User: A phenylalanine closes the target's chain, at the tip of a tail rich in acidic and hydrophobic residues. How does this 87-residue minibinder meet it and the surrounding site?

The target is the transcriptional regulator MraZ: MITVLIGKYTNTLDPKGRVIIPAAFRYDLKEKFIITKGIEKCLYIYPEEEWISLVDRLKKAMPSSKEANRKALRFFSSNAAECELDKQGRILIPQHLREYASLSKELLFIGSLNKVEVWNPEFYEDADAEEVGAMLEEMDIEF

The starting binder is: NDDDDGGSEDSRLPNRLIFNEIKVPIDRFFEFKRKKRENPEDSEYYELLIQKAKEHTIHKIGVLLKRGAKGLVKKSLRIIKERQDQQ

Computed backbone of the complex, before any changes:
Amino acid sequence: MITVLIGKYTNTLDPKGRVIIPAAFRYDLKEKFIITKGIEKCLYIYPEEEWISLVDRLKKAMPSSKEANRKALRFFSSNAAECELDKQGRILIPQHLREYASLSKELLFIGSLNKVEVWNPEFYEDADAEEVGAMLEEMDIEF
Amino acid sequence: NDDDDGGSEDSRLPNRLIFNEIKVPIDRFFEFKRKKRENPEDSEYYELLIQKAKEHTIHKIGVLLKRGAKGLVKKSLRIIKERQDQQ
């Protein structure tokens, strides 16, 4: 079965750093999931199975140096936190992750197929669909 | 490619993450197309998923282009295209 997380939702971060996870995502996230830094100015929330798959893929795909493995694992493990929903469907977002993504009051949750992205709406960037389309056509890549 | 992606071992960490961010939605796009063909009674559902995967791919690429990662994006897309052409 493939995890499929889609949709855009908003919820409010409370003063203690808790936020209600959109109900649409709870089935695929289940009760235990991983929150970490995104590669953009955002956070990623992975279902546990998708997190394990990512870690395994990075370990296996690094037959090169121990240094590269260590750096990838350090990026993920030093910033990752296990999350559990409370009875009200909330999680606590650790302060260092809130600071990394500049999270404030209103949070934007975006289903990103295998994970959920969490954004400060002010930093969620629009894409230039025409520019991307032109590049894909130039490269002979069709969707 | 002469972008910074060929620098030290340190540059490979972001490249692998960027590659994965592009590859996942593209893989999902093709999987949903296959599932649509295999499941005509659920065609409308899979068409929705195909469009969402396409939208996500475009958005990811577009944001990465704005952040100056054009070389990395093109390299990732070439690799993905080569794998598709080998199927």

Advisor: That residue, target Phe143, lies against binder helices 2 and 3. Helix 2 also reaches the target's N-terminus and the region around Tyr44, while helices 3 and 4 meet the target helix carrying Val132 and Met135. All structures here, and all effects on binding, are computed rather than measured. Each round changes the best design so far, called the parent sequence.

User: Is binding lower or higher after R28Y?

Advisor: Much higher, by prediction, so R28Y enters the parent sequence. In binder helix 2, Arg28 touches target Ile2 and Leu113, hydrogen-bonds to the Thr3 backbone and forms a salt bridge with Glu50. Tyrosine gives up the salt bridge, keeps the rest and also rests against target Thr3 and Asn114. A few contacts shift elsewhere, but a broad ring apparently suits these loops better than a flexible, charged chain.

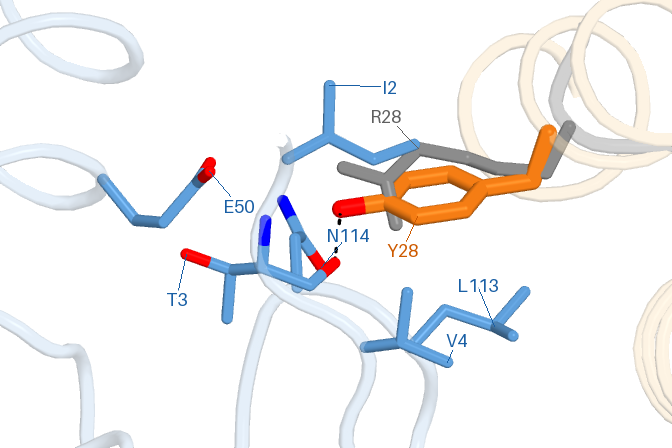
R28Y, with the old side chain in gray, the new one in orange, and target residues including Ile2, Thr3, Glu50 and Leu113 in blue. The close-ups each come from a single predicted structure, whose polar contacts are dashed; the description keeps to bonds found in a majority of the models.

User: Tell me whether L17M affects binding.

Advisor: It isn't predicted to, and Leu17 stays. Either side chain at this helix 2 position contacts target Ile39, Leu58 and Phe76, so methionine seems to cover the same hydrophobic patch without adding anything.

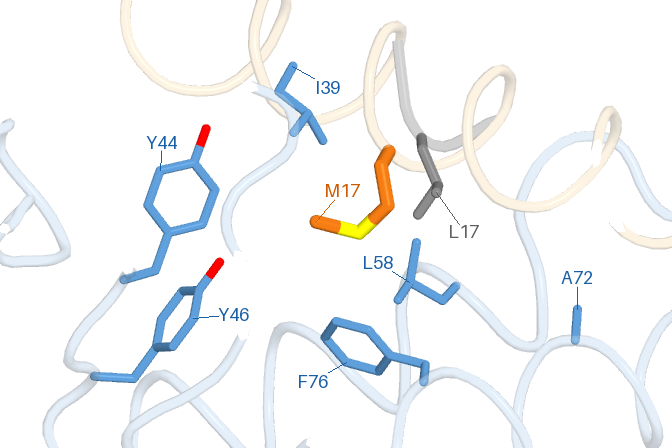
L17M among target Ile39, Leu58 and Phe76.

User: Imagine the parent sequence with only L77E changed. How would its affinity compare?

Advisor: Predicted affinity is lower, so the substitution is dropped. Leu77, in binder helix 4, lies against target Met139 and Ile141; glutamate keeps Met139 but trades Ile141 for Met135. A charge may be unwelcome among these nonpolar residues. However, distant contacts also change, including loss of the hydrogen bond from binder Glu21 to target Tyr44, so the cause may not be local.

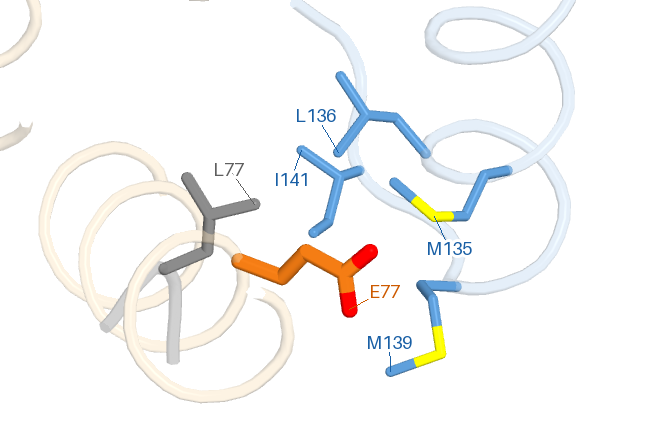
L77E beside target Met135, Leu136, Met139 and Ile141.

User: Any binding benefit from I26Y?

Advisor: None; it is a predicted liability, and Ile26 remains. Both residues touch target Phe143 from helix 2, and the variant even gains a salt bridge between binder Lys33 and target Glu142. The contacts don't explain the decline.

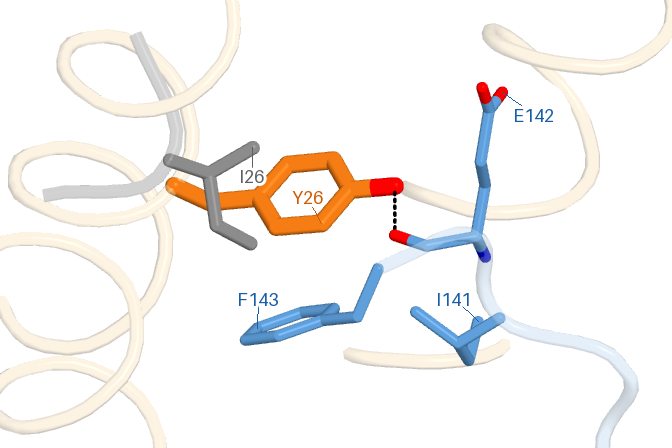
I26Y near target Ile141, Glu142 and Phe143.

User: Estimate whether P25Y improves, impairs or maintains binding.

Advisor: It is predicted to improve binding, and it joins R28Y in the parent sequence. Binder Pro25 only grazes target Leu113. Tyrosine settles against Ser112 and Leu113 and hydrogen-bonds to Ser112 and Lys115, so this target loop probably rewards a ring with a polar tip. Removing proline may also relax helix 2, where several neighboring contacts rearrange.

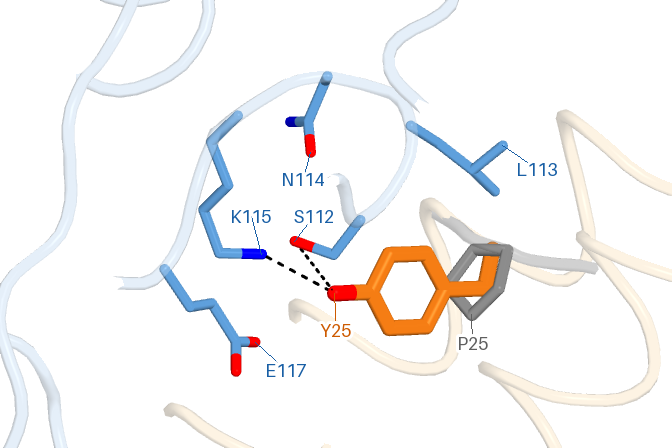
P25Y with target Ser112, Leu113 and Lys115.

User: Does F29Y leave binding lower or higher?

Advisor: Neither; the prediction is essentially the same, so Phe29 is kept. Both rings reach from helix 2 to target Phe143, and the added hydroxyl finds no partner on the target.

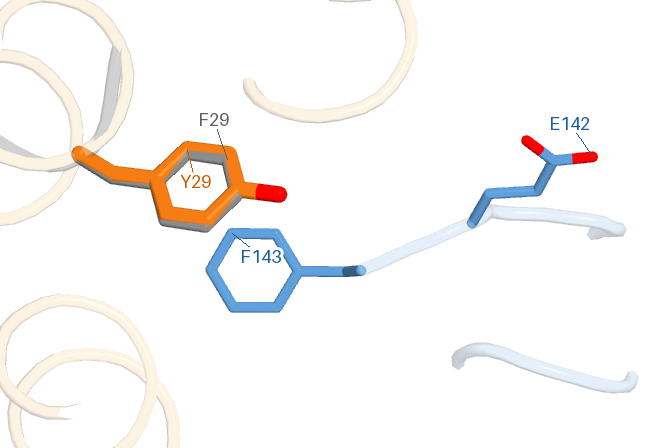
F29Y next to target Glu142 and Phe143.

User: Does R67K affect how the binder binds?

Advisor: It doesn't appear to in the model, and Arg67 stays. In the current parent sequence this helix 3 residue has no lasting contact with the target. Lysine has none either, and it preserves the charge.

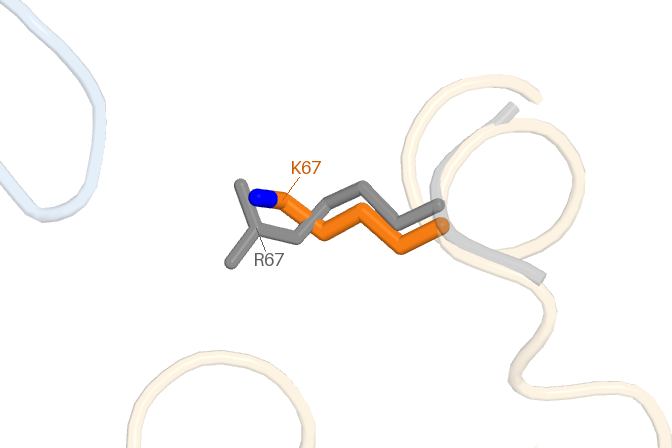
R67K on the binder, with no target residue close enough to be drawn.

User: How would a version differing only by P14K compare in affinity?

Advisor: Its computed affinity is comparable, so it isn't carried forward. Pro14, in binder helix 2, just brushes target Ile39, whereas lysine lies along Ile39 and Phe75. Elsewhere, binder Glu9 gains a salt bridge to target Lys71 while binder Lys60 loses its bridge to target Glu117. The gains and losses may cancel.

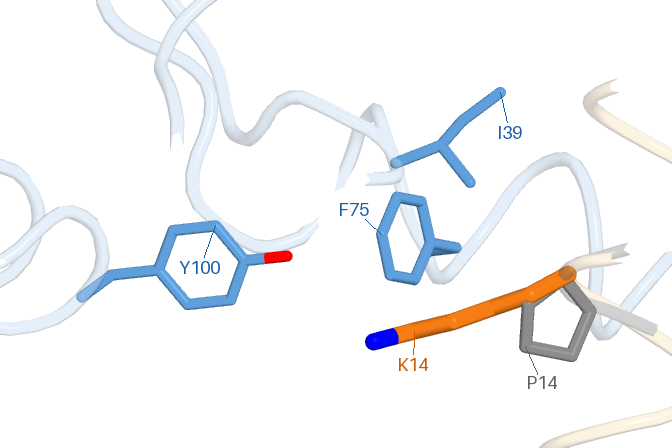
P14K near target Ile39, Phe75 and Tyr100.

User: Is there any benefit from L48T?

Advisor: No benefit and no harm are predicted, and Leu48 stays. It makes only glancing contact with target Ile6 from helix 3, and threonine makes no consistent contact, so there is probably little to lose at this edge.

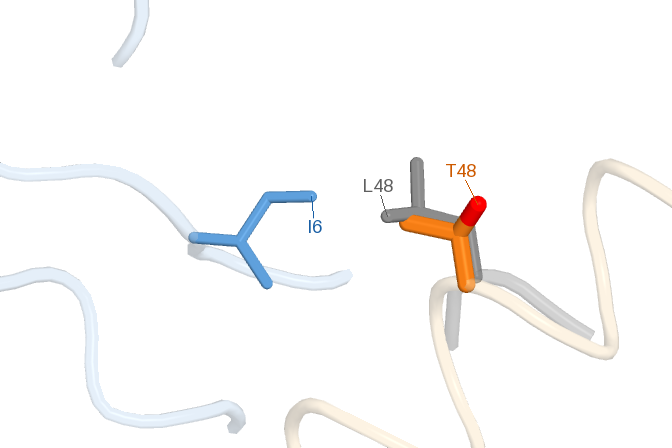
L48T beside target Ile6.

User: On the present parent sequence, would L77E improve, impair or maintain binding?

Advisor: It is expected to maintain binding this time, and Leu77 is retained. Leucine now touches target Met135, Leu136 and Met139; glutamate loses Met135, with no changes elsewhere. The earlier penalty therefore seems to depend on context, since the same charge is tolerated once the binder carries Tyr25.

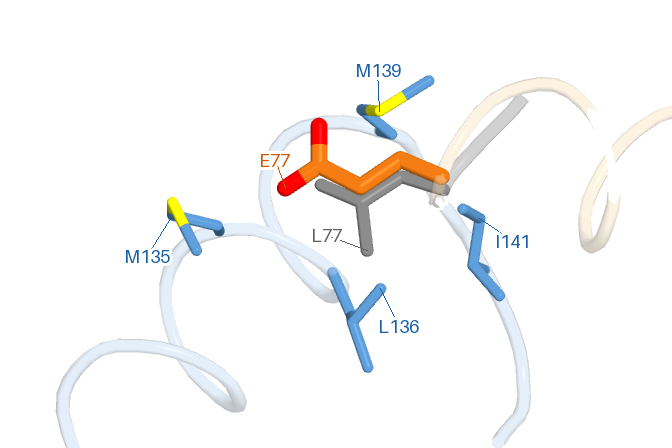
L77E with target Met135, Leu136, Met139 and Ile141.

User: Is binding higher or lower after L77M?

Advisor: Neither, by prediction, so the parent sequence stands. Methionine reproduces leucine's contacts with target Met135, Leu136 and Met139, as suits a similarly sized nonpolar residue. Binder Lys66 loses its salt bridge to target Glu125 at no evident cost.

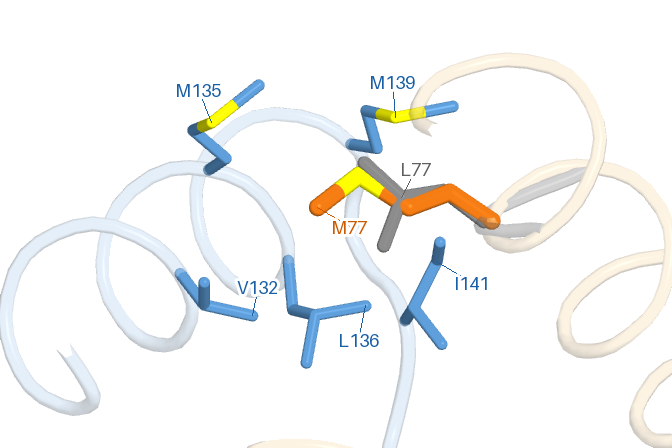
L77M among target Met135, Leu136 and Met139.

User: Tell me whether E21Y affects binding.

Advisor: It seems to: predicted binding weakens greatly, and Glu21 stays. From binder helix 2, glutamate contacts target Ile39 and Tyr44, hydrogen-bonds to Tyr44 and forms a salt bridge with Lys115. Tyrosine still touches these residues and hydrogen-bonds to target Tyr46 instead, but the charge pairing disappears. Binder Arg16, Val24 and Tyr28 also lose contacts. Extra bulk apparently cannot replace a well-placed carboxylate.

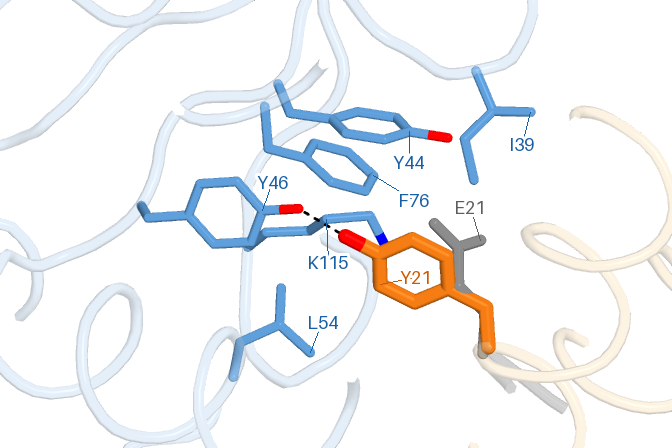
E21Y amid target Ile39, Tyr44, Tyr46 and Lys115.

User: Suppose the only difference is L49P. How does affinity compare?

Advisor: Modelled affinity is roughly unchanged, and Leu49 is kept. Both residues touch target Val4, and binder Leu48 now rests on target Ile6. Proline often disrupts helices, but no binding penalty shows at this spot in helix 3.

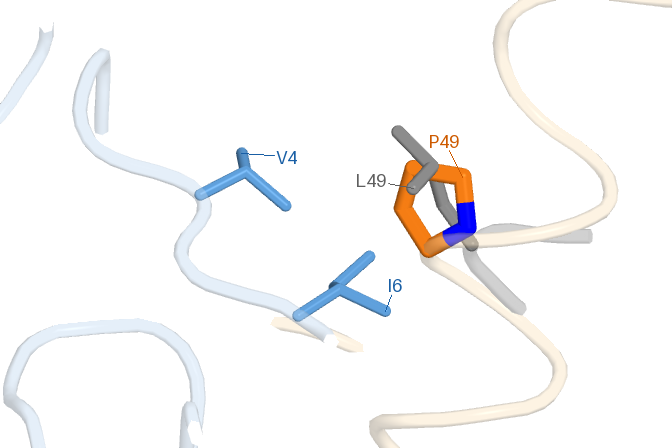
L49P near target Val4 and Ile6.

User: Does T57S bring any binding benefit?

Advisor: Neither benefit nor harm is expected, so Thr57 remains. Serine preserves the contact from helix 3 to target Phe143, suggesting that threonine's methyl group contributes little.

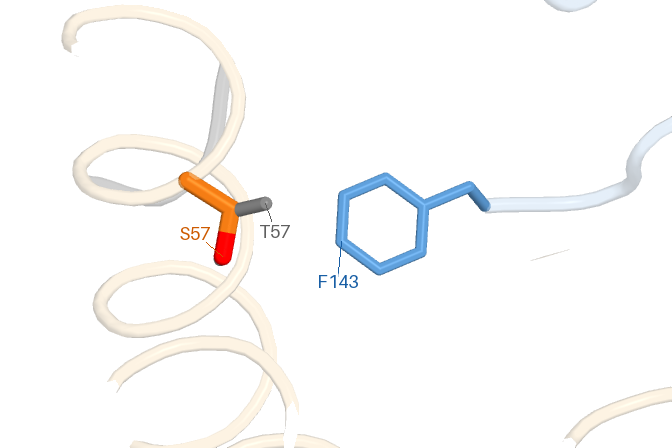
T57S beside target Phe143.

User: What is your estimate for I58V: improved, impaired or maintained binding?

Advisor: Maintained, according to the prediction, and Ile58 stays. This helix 3 residue touches target Ala129, Val132, Leu136 and Phe143. The shorter valine no longer reaches Leu136 but seems to cover enough of this hydrophobic surface.

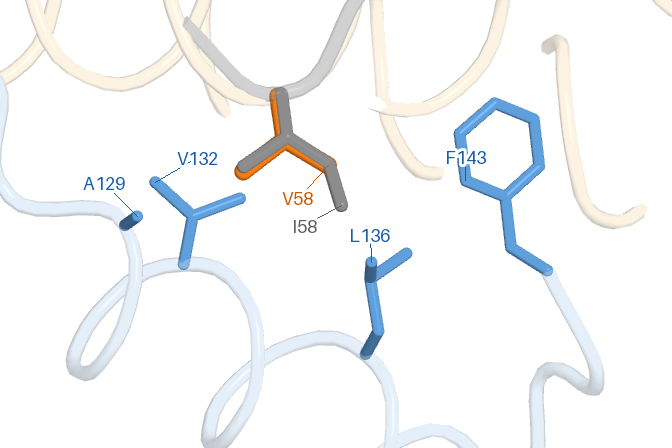
I58V among target Ala129, Val132, Leu136 and Phe143.

User: After Q84S, is binding lower or higher?

Advisor: Computed binding is essentially the same, so Gln84 is retained. From helix 4, glutamine lies against target Ile141 and Glu142 and hydrogen-bonds to the Glu142 backbone. Serine keeps only that bond, and binder Lys81 loses its bond to the backbone of target Asp140. The lost contacts appear dispensable.

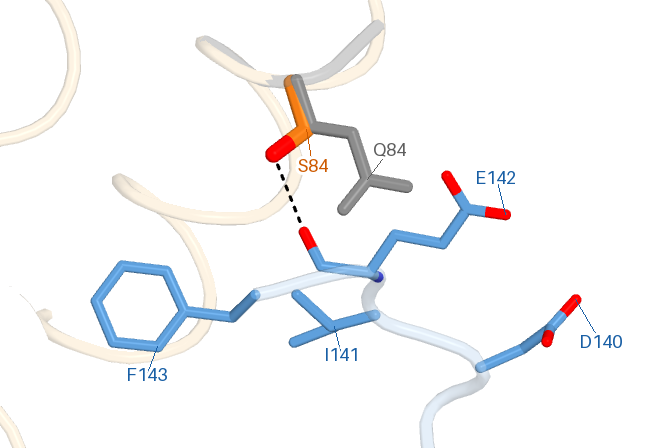
Q84S alongside target Asp140, Ile141, Glu142 and Phe143.

User: Does K54W make a difference to binding?

Advisor: None is predicted, and Lys54 stays. Lysine, in helix 3, touches target Phe143 and hydrogen-bonds to its backbone. Tryptophan loses that bond but contacts both Leu136 and Phe143. Meanwhile binder Thr57 and Ile58 lose their hold on Phe143, and Ile58 on Leu136, so the large ring may simply take over surface its neighbors already cover.

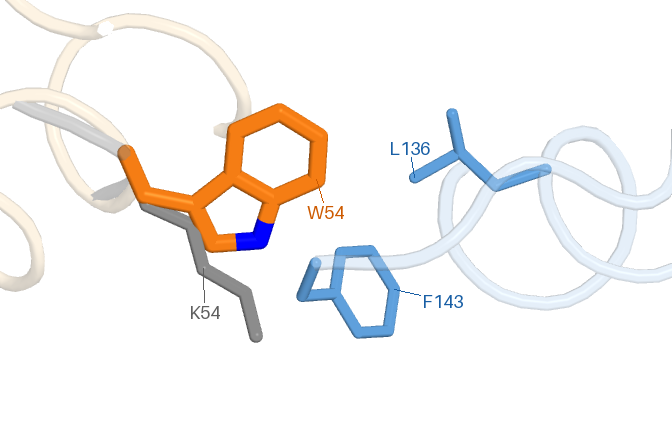
K54W with target Leu136 and Phe143.

User: Imagine the parent sequence with E21S alone. How would its affinity compare?

Advisor: Predicted affinity is far lower, so Glu21 is kept. Serine makes no stable contact with the target, giving up the packing against Ile39 and Tyr44, the hydrogen bond to Tyr44 and the salt bridge to Lys115. Since small and large neutral replacements both fare badly, glutamate's combination of charge and reach probably matters.

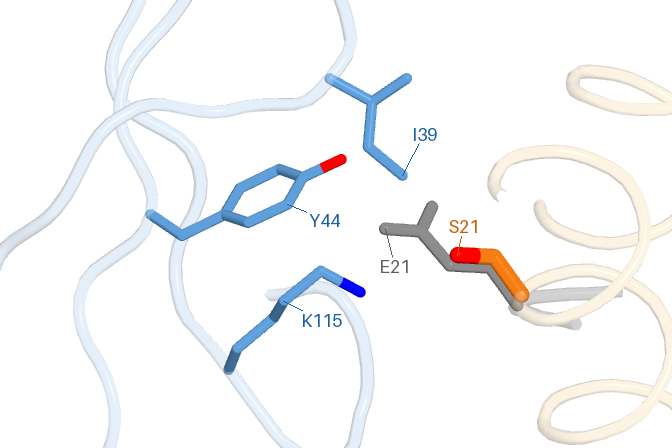
E21S near target Ile39, Tyr44 and Lys115.

User: Which design comes out best overall?

Advisor: The one carrying R28Y+P25Y. It is predicted to bind far better than the starting design, and its interface is modelled with confidence.

Its sequence is: NDDDDGGSEDSRLPNRLIFNEIKVYIDYFFEFKRKKRENPEDSEYYELLIQKAKEHTIHKIGVLLKRGAKGLVKKSLRIIKERQDQQ

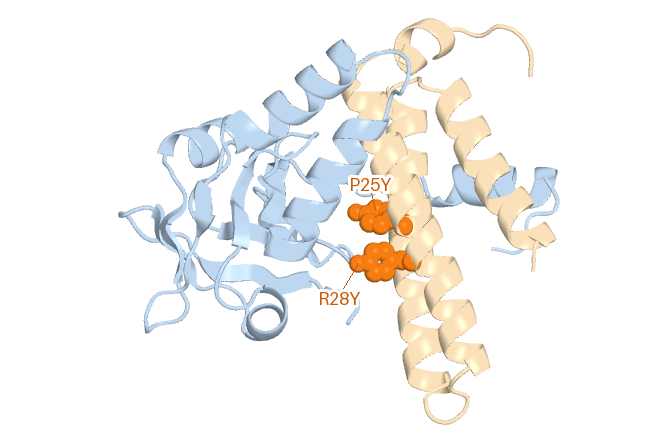
The whole final complex, with the target in pale blue, the binder in pale orange and the side chains of R28Y+P25Y as orange spheres.

User: What does this target want from a binder?

Advisor: The predictions favor a helix 2 with glutamate at position 21, paired with target Tyr44 and Lys115, and tyrosines at 25 and 28, against the target's Ser112 to Lys115 loop and its N-terminus. Tyrosine is no general remedy, though: it adds nothing at binder position 29 and is unfavorable at 26.

Nonpolar side chains at binder positions 17, 58 and 77 cover hydrophobic target surfaces and accept conservative substitutions. Around target Phe143, binder positions 29, 54 and 57 tolerate the changes tried without gaining from them, as do positions 14, 48, 49, 67 and 84 elsewhere. Other contacts, such as the salt bridges from binder Lys60 to target Glu40 and Glu117, remain untested.

Above all, the predictions argue against losing binder Glu21. They also favor isoleucine over tyrosine at 26, and make leucine a safer choice at 77 than glutamate, which is harmful in one parent sequence and neutral in another.